Researcher: The target is a Mov34/MPN/PAD-1 family protein from Sphingomonadaceae, possibly a single domain of it. Where does this 70-residue minibinder sit?

Target sequence: MAVILSSCIKAELLDWASKAGTEEVCGLLLGQGNEVEQAVLTQNVAESRTRHFEIDPKALLAANKASRSGGPQIVGYFHSHPDPVEPVPSDMDIASAANDGRYWLIIGCGEVKAWLPRPDGDGKIEAFEPVAIIEG

Starting binder: QEAFEQFRHERGPRFSPAEIRDFYERNADRLPPDVREDLERIKRDPANEEFFARVASSFFRQILREALNQ

Modeller: Mainly against the target helix bearing Pro57, Leu60, Leu61, Asn64 and Arg68, flanked by the Val45 to Ile55 loop and the Met92 to Ala98 stretch. All structures and binding changes here are computed, and none is confirmed by measurement.

Researcher: Each trial is compared with the reference, the best design so far. Is H9N+R11P an upgrade or a downgrade?

Modeller: A predicted sideways move, so the reference stays. Binder position 9 has no lasting contact either way, and Pro11 rests on target Met92 as Arg11 does. That contact apparently needs no charge.

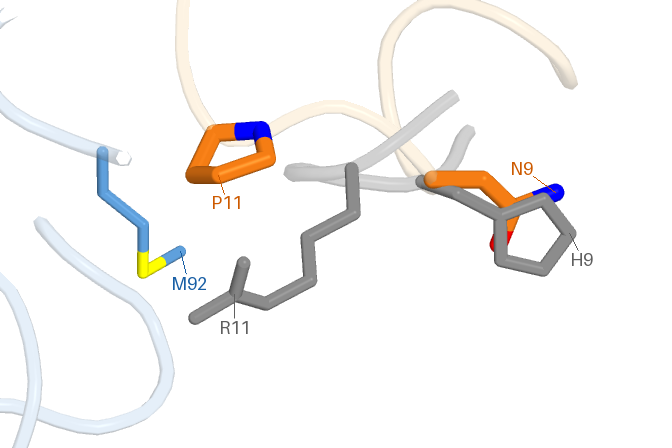
R11P and H9N near target Met92, with the old binder overlaid on the new pose, old side chains gray, new ones orange and target residues blue. Throughout, dashed lines are the polar contacts of just the one model drawn; only those that persist from model to model count as bonds in the text.

Researcher: Would I regret ordering R8K+D38S+I42F+R65Q?

Modeller: Probably; predicted binding is far worse. In the reference, binder Asp38 and Ile42 lie against target Leu61 and Asn64, Arg65 hydrogen-bonds to the target's Val45 backbone, and Arg8 grazes its Glu47. The variant has no reliable placement, so no single replacement can be blamed.

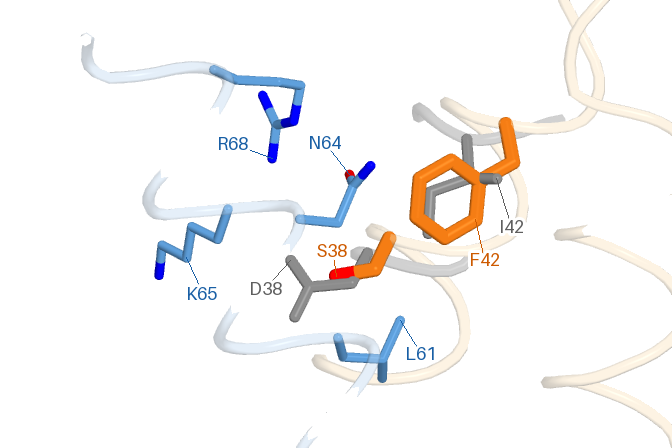
I42F and D38S with target Leu61, Asn64, Lys65 and Arg68.

Researcher: Would it bind better or worse after D38K+E50D+F51E+R65E?

Modeller: Far worse, by prediction, again without a dependable pose. Binder Phe51 normally packs against target Leu60, Asn64 and Ile74, a largely nonpolar patch where a carboxylate should be costly. Binder Glu65 could also repel target Glu47, though neither effect is isolated.

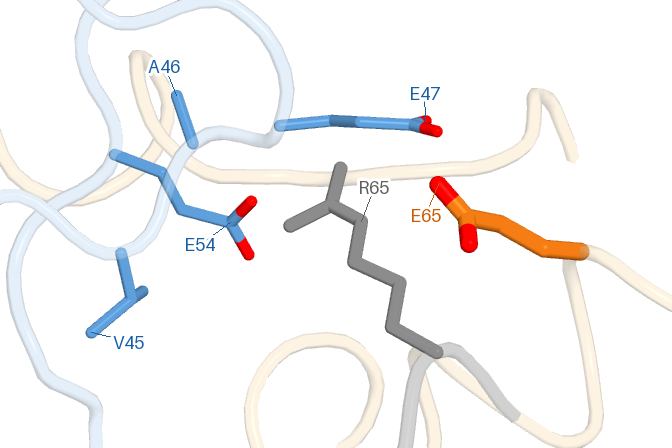
R65E overlaid on the earlier pose, with target Val45, Ala46, Glu47 and Glu54.

Researcher: Is F59Y+R65Y better, worse or the same?

Modeller: About the same in the model, and it is not kept. Binder Tyr59 preserves the ring's contacts with target Pro57, Lys58 and Leu61. Tyr65 gives up the hydrogen bond to the target's Val45 but still lies against its Glu47, so arginine seems dispensable here.

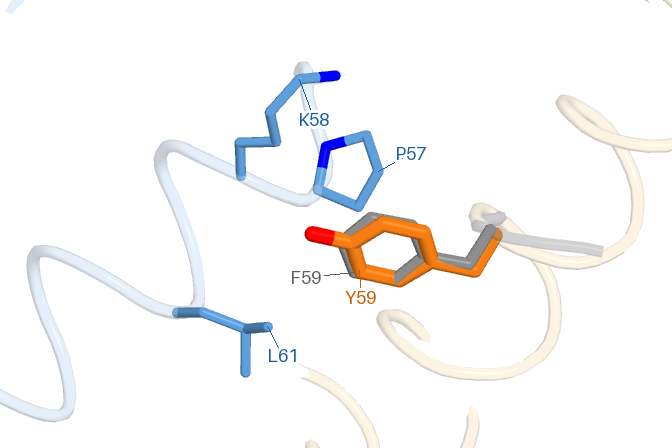
F59Y with target Pro57, Lys58 and Leu61.

Researcher: What happens to binding with A3P+R11P+F23V+N48Q?

Modeller: Predicted binding increases, and this becomes the reference. Binder Gln48, one methylene longer than asparagine, gains a hydrogen bond to target Asn64. Pro11 stays on target Met92, while positions 3 and 23 remain off the interface. Binder Glu10 also approaches the like-charged target Glu54. The new bond may help, but the credit belongs to the set.

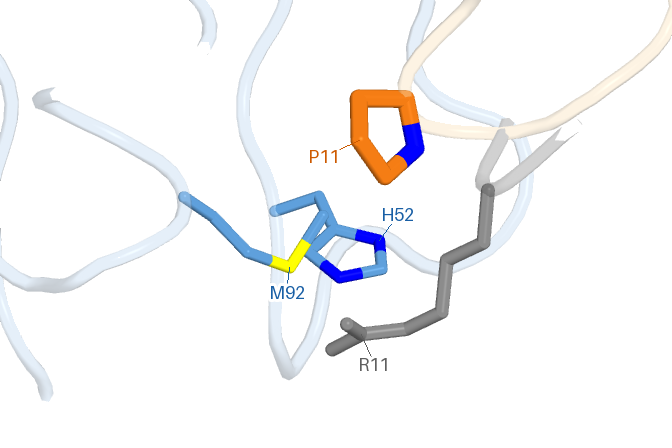
R11P with target His52 and Met92.

Researcher: Is P11M+V35Q+L39H+R65F an upgrade or a downgrade?

Modeller: A large predicted downgrade, with no trustworthy pose. In the reference, binder Val35 and, marginally, Leu39 touch target Leu61, and Arg65 now forms salt bridges with target Glu47 and Glu54. Polar groups beside the leucine and loss of that positive charge could both hurt.

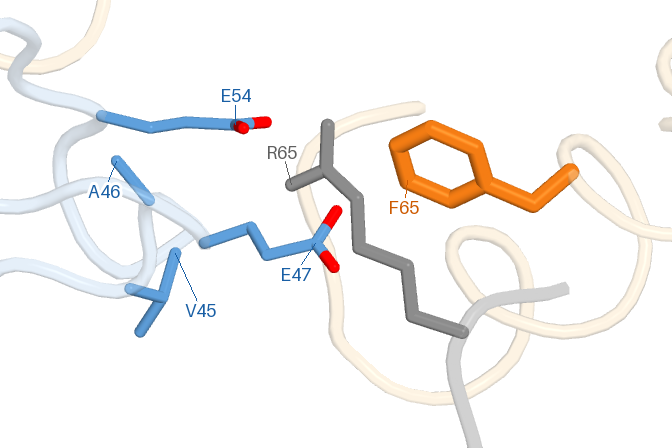
R65F overlaid on the earlier pose, with target Val45, Ala46, Glu47 and Glu54.

Researcher: Would I regret ordering I42F+R54W?

Modeller: Probably; binding is expected to worsen. Binder Phe42 extends from target Asn64 to Leu61 and Arg68, and Trp54 adds target Ile55 and Ala98 to the Leu60 and Tyr77 that arginine touches. However, binder Glu10 loses its hydrogen bonds to the target's Glu47 and Ser48 backbone and its contact with His52. The bulky rings may shift the binder at that loop's expense.

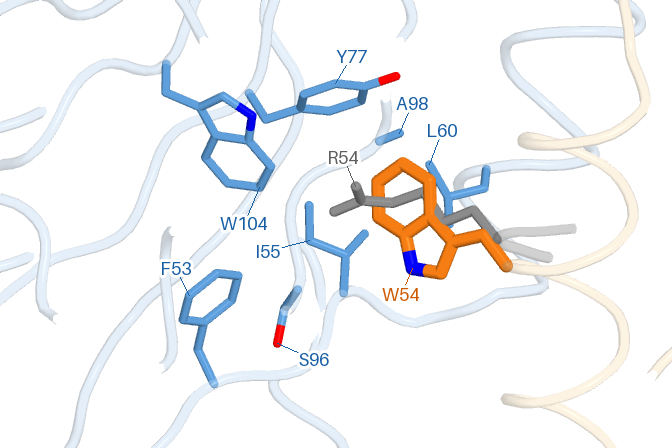
R54W with target Ile55, Leu60, Tyr77, Ala98 and their neighbours.

Researcher: Better or worse binding after F7M+E19V?

Modeller: Better, the prediction says, making this the new reference. Neither position holds a steady target contact, before or after. Elsewhere, binder Arg14 gains a hydrogen bond to the target's Ala97 backbone, and Gln62 moves from target Pro57 to Val45. The effect may be indirect, through how the binder's helices settle.

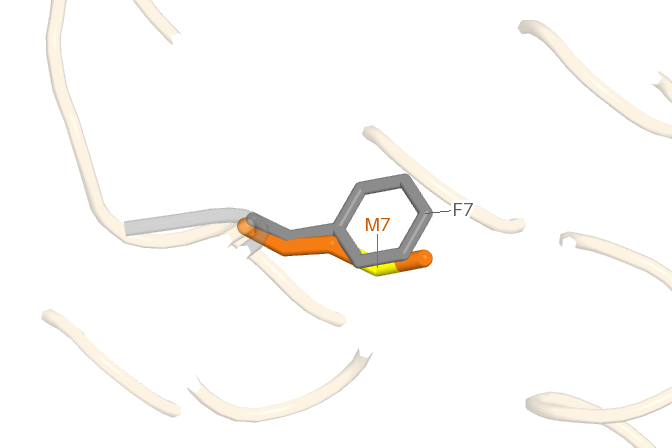
F7M, with no target residue near enough to draw.

Researcher: Is F51P+F59I better, worse or the same?

Modeller: Far worse, as modelled. Binder Pro51 abandons target Leu60, Asn64 and Ile74 and only brushes Arg102. Ile59 keeps target Pro57 but loses Lys58 and Leu61. Two broad rings leave the nonpolar patch, and proline may also distort the binder's fourth helix.

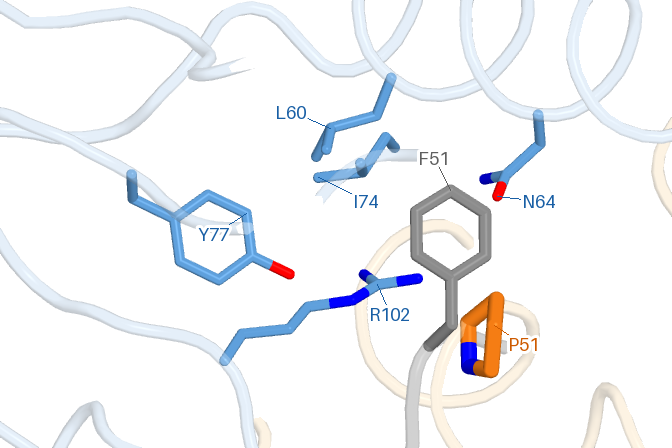
F51P with target Leu60, Asn64, Ile74, Tyr77 and Arg102.

Researcher: What does R14W+R61L do to binding?

Modeller: Predicted binding falls sharply. Binder Arg14 hydrogen-bonds to the backbone of target Ala95 and Ala97, whereas Trp14 lies against target Lys124 instead. Binder Leu61 cannot replace arginine's salt bridge to target Glu54, and Glu10 loses part of its hold on the target loop. Both sites seem to want polar partners.

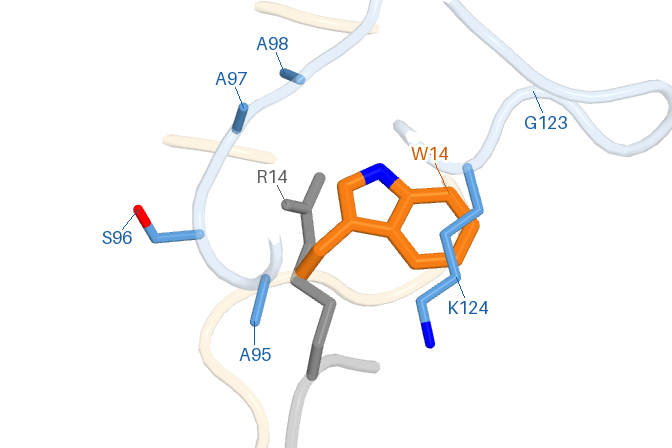
R14W with target Ala95 to Ala98, Gly123 and Lys124.

Researcher: Is E10M+R14F+R61K+Q62M an upgrade or a downgrade?

Modeller: A large downgrade in the prediction. Binder Met10 loses all of glutamate's steady contacts, and Phe14 touches target Ala95 without hydrogen bonding. Lys61 keeps the charge yet hardly reaches target Glu54, while Met62 trades target Val45 for Pro57. The lost polar anchors are the likely cost.

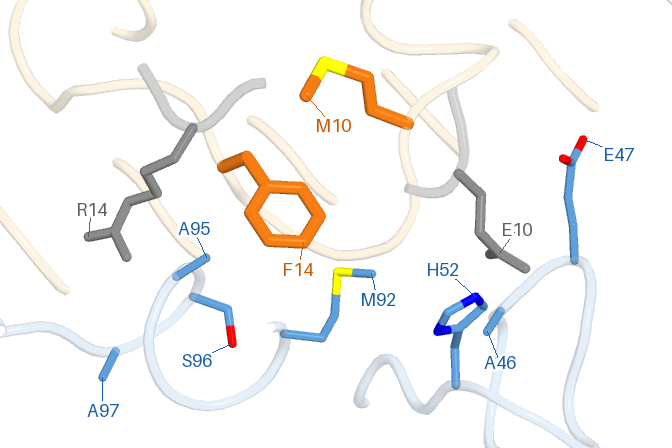
E10M and R14F with target Ala46, Glu47, His52, Met92 and Ala95 to Ala97.

Researcher: Would I regret ordering E10R+P11H+P17V+R41E?

Modeller: Probably; computed binding gets worse. Binder Glu41 turns a like-charge pairing with target Arg68 into a salt bridge, His11 adds a hydrogen bond to target His52, and position 17 stays off the interface. But Arg10 only skims target Glu54. Glutamate's backbone hydrogen bonds there may matter more than matching the nearby charges.

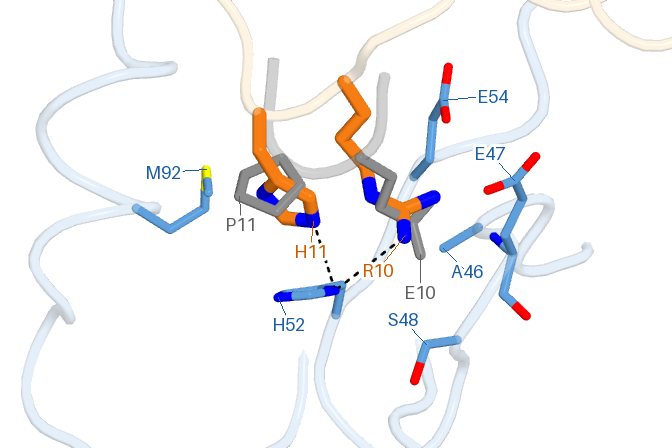
E10R and P11H with target Ala46, Glu47, Ser48, His52, Glu54 and Met92.

Researcher: Would it bind better or worse after E10Y+I42S+Q48L+F59Y?

Modeller: Worse, according to the model. Binder Tyr10 swaps glutamate's loop contacts for a hydrogen bond to the target's Phe53 backbone. The smaller Ser42 scarcely meets target Asn64, which position 48 only grazes before and after. Tyr59 loses target Lys58, but it appeared earlier in a neutral pair, so positions 10 and 42 are likelier causes.

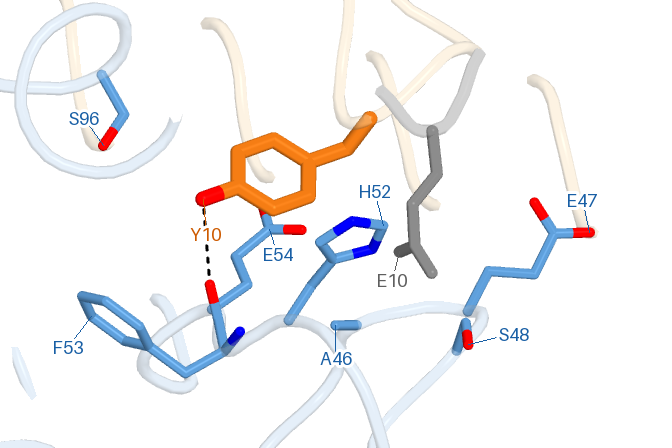
E10Y with target Ala46 to Ser48, His52 to Glu54, and Ser96.

Researcher: Is R41A+R54S better, worse or the same?

Modeller: Predicted to be worse. Binder Ala41 nearly loses touch with target Arg68, and Ser54 leaves target Leu60 and Tyr77. Arginine's long chain probably supplies useful packing, which here appears to outweigh any relief from repulsion by target Arg68.

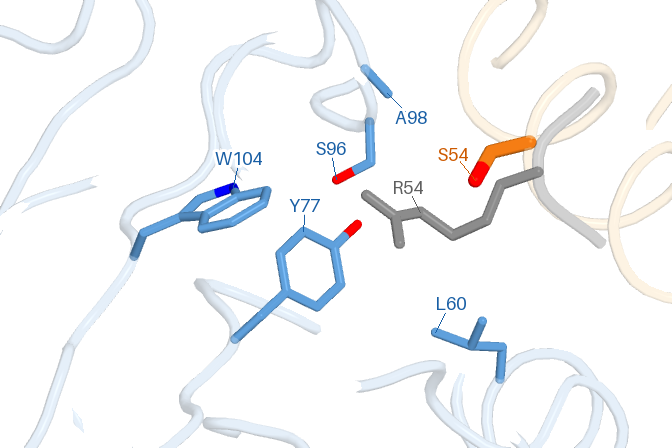
R54S with target Leu60, Tyr77, Ser96, Ala98 and Trp104.

Researcher: What happens to binding with R14M+R41Q+I42M+R61Q?

Modeller: It is expected to drop steeply. Binder Met42 still covers target Asn64, but Met14 loses both backbone partners, and Gln41 and Gln61 make only glancing contact with target Arg68 and Glu54, respectively. Binder Glu10 loosens too. Long neutral side chains seem poor substitutes for this set of arginines.

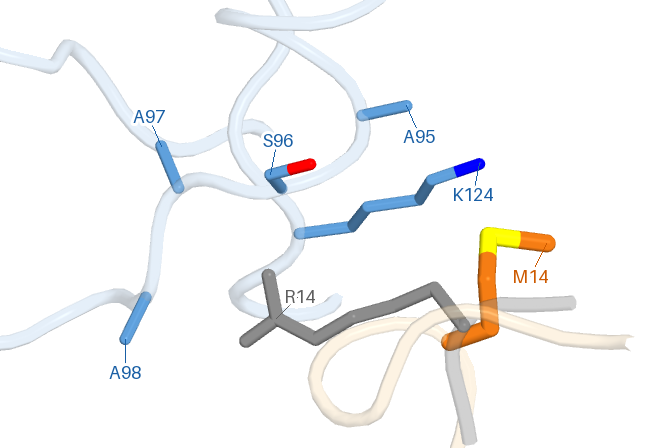
R14M with target Ala95 to Ala98 and Lys124.

Researcher: Is R14N+F51Y+F59Y+Q62E an upgrade or a downgrade?

Modeller: A large predicted downgrade, and the pose is too uncertain to read contacts from. Binder Asn14 may be too short to reach the target backbone, Tyr51 could push a hydroxyl toward target Ile74, and Glu62 adds negative charge near an acidic loop. These remain guesses.

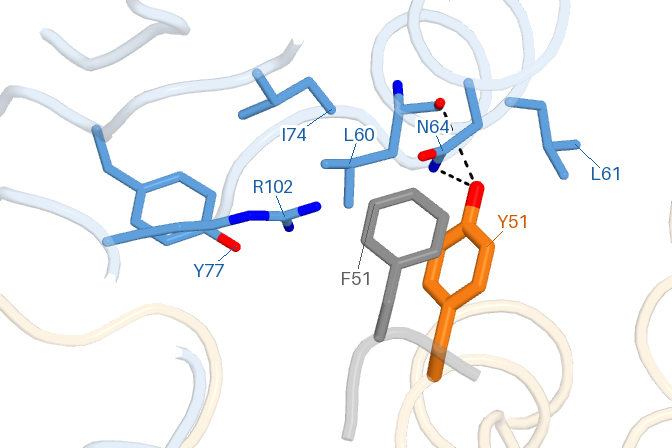
F51Y with target Leu60, Leu61, Asn64, Ile74, Tyr77 and Arg102.

Researcher: Would I regret ordering E10M+R61H?

Modeller: Probably; predicted binding declines. Binder Met10 again finds no stable contact, and His61 offers target Glu54 a hydrogen bond in place of a salt bridge. Binder Arg14 also loses its bond to target Ala97, and Arg65 its salt bridge to target Glu47, suggesting that these polar contacts support one another.

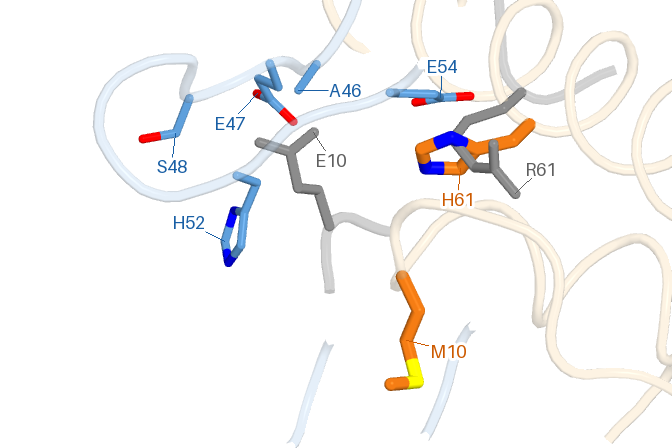
E10M and R61H with target Ala46, Glu47, Ser48, His52 and Glu54.

Researcher: Which design is best overall?

Modeller: The one carrying A3P+R11P+F23V+N48Q and F7M+E19V. It is predicted to bind far better than the start, with a confidently modelled interface.

Final binder: QEPFEQMRHEPGPRFSPAVIRDVYERNADRLPPDVREDLERIKRDPAQEEFFARVASSFFRQILREALNQ

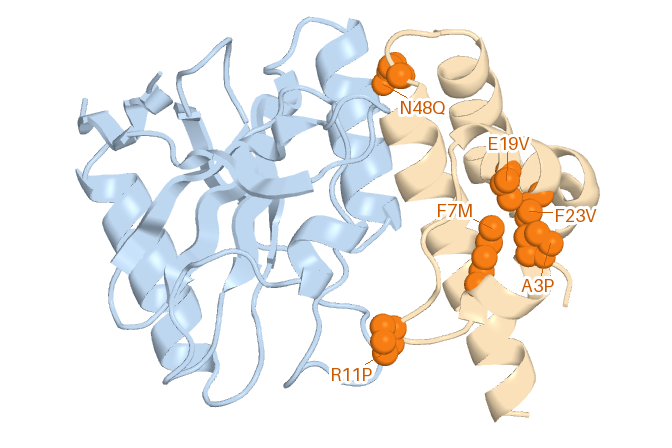
The whole final complex, with the target pale blue, the binder pale orange and side chains that differ from the start as orange spheres.

Researcher: What does this target want from a binder?

Modeller: The predictions favor a nonpolar centre, with binder Phe51, Val55, Phe59 and Val35 covering the patch around target Pro57, Leu60 and Leu61. Tyrosine looks tolerable at 59. They favor a medium hydrophobic side chain at binder 42, against target Asn64, and arginine's long reach at 54, over target Leu60 and Tyr77.

Around that centre they favor specific polar partners: binder Glu10 for the backbone of target Glu47 and Ser48, Arg14 for the backbone of Ala95 and Ala97, and Ser58, Arg61 and Arg65 for the acidic loop around target Glu54.

Since replacements came in groups, each preference is an inference. The predictions argue against proline or charge at binder 51, removing the polar anchors, and adding bulk or matching charges at the cost of backbone hydrogen bonds. They favor keeping the interface side chains largely intact while varying the positions behind them.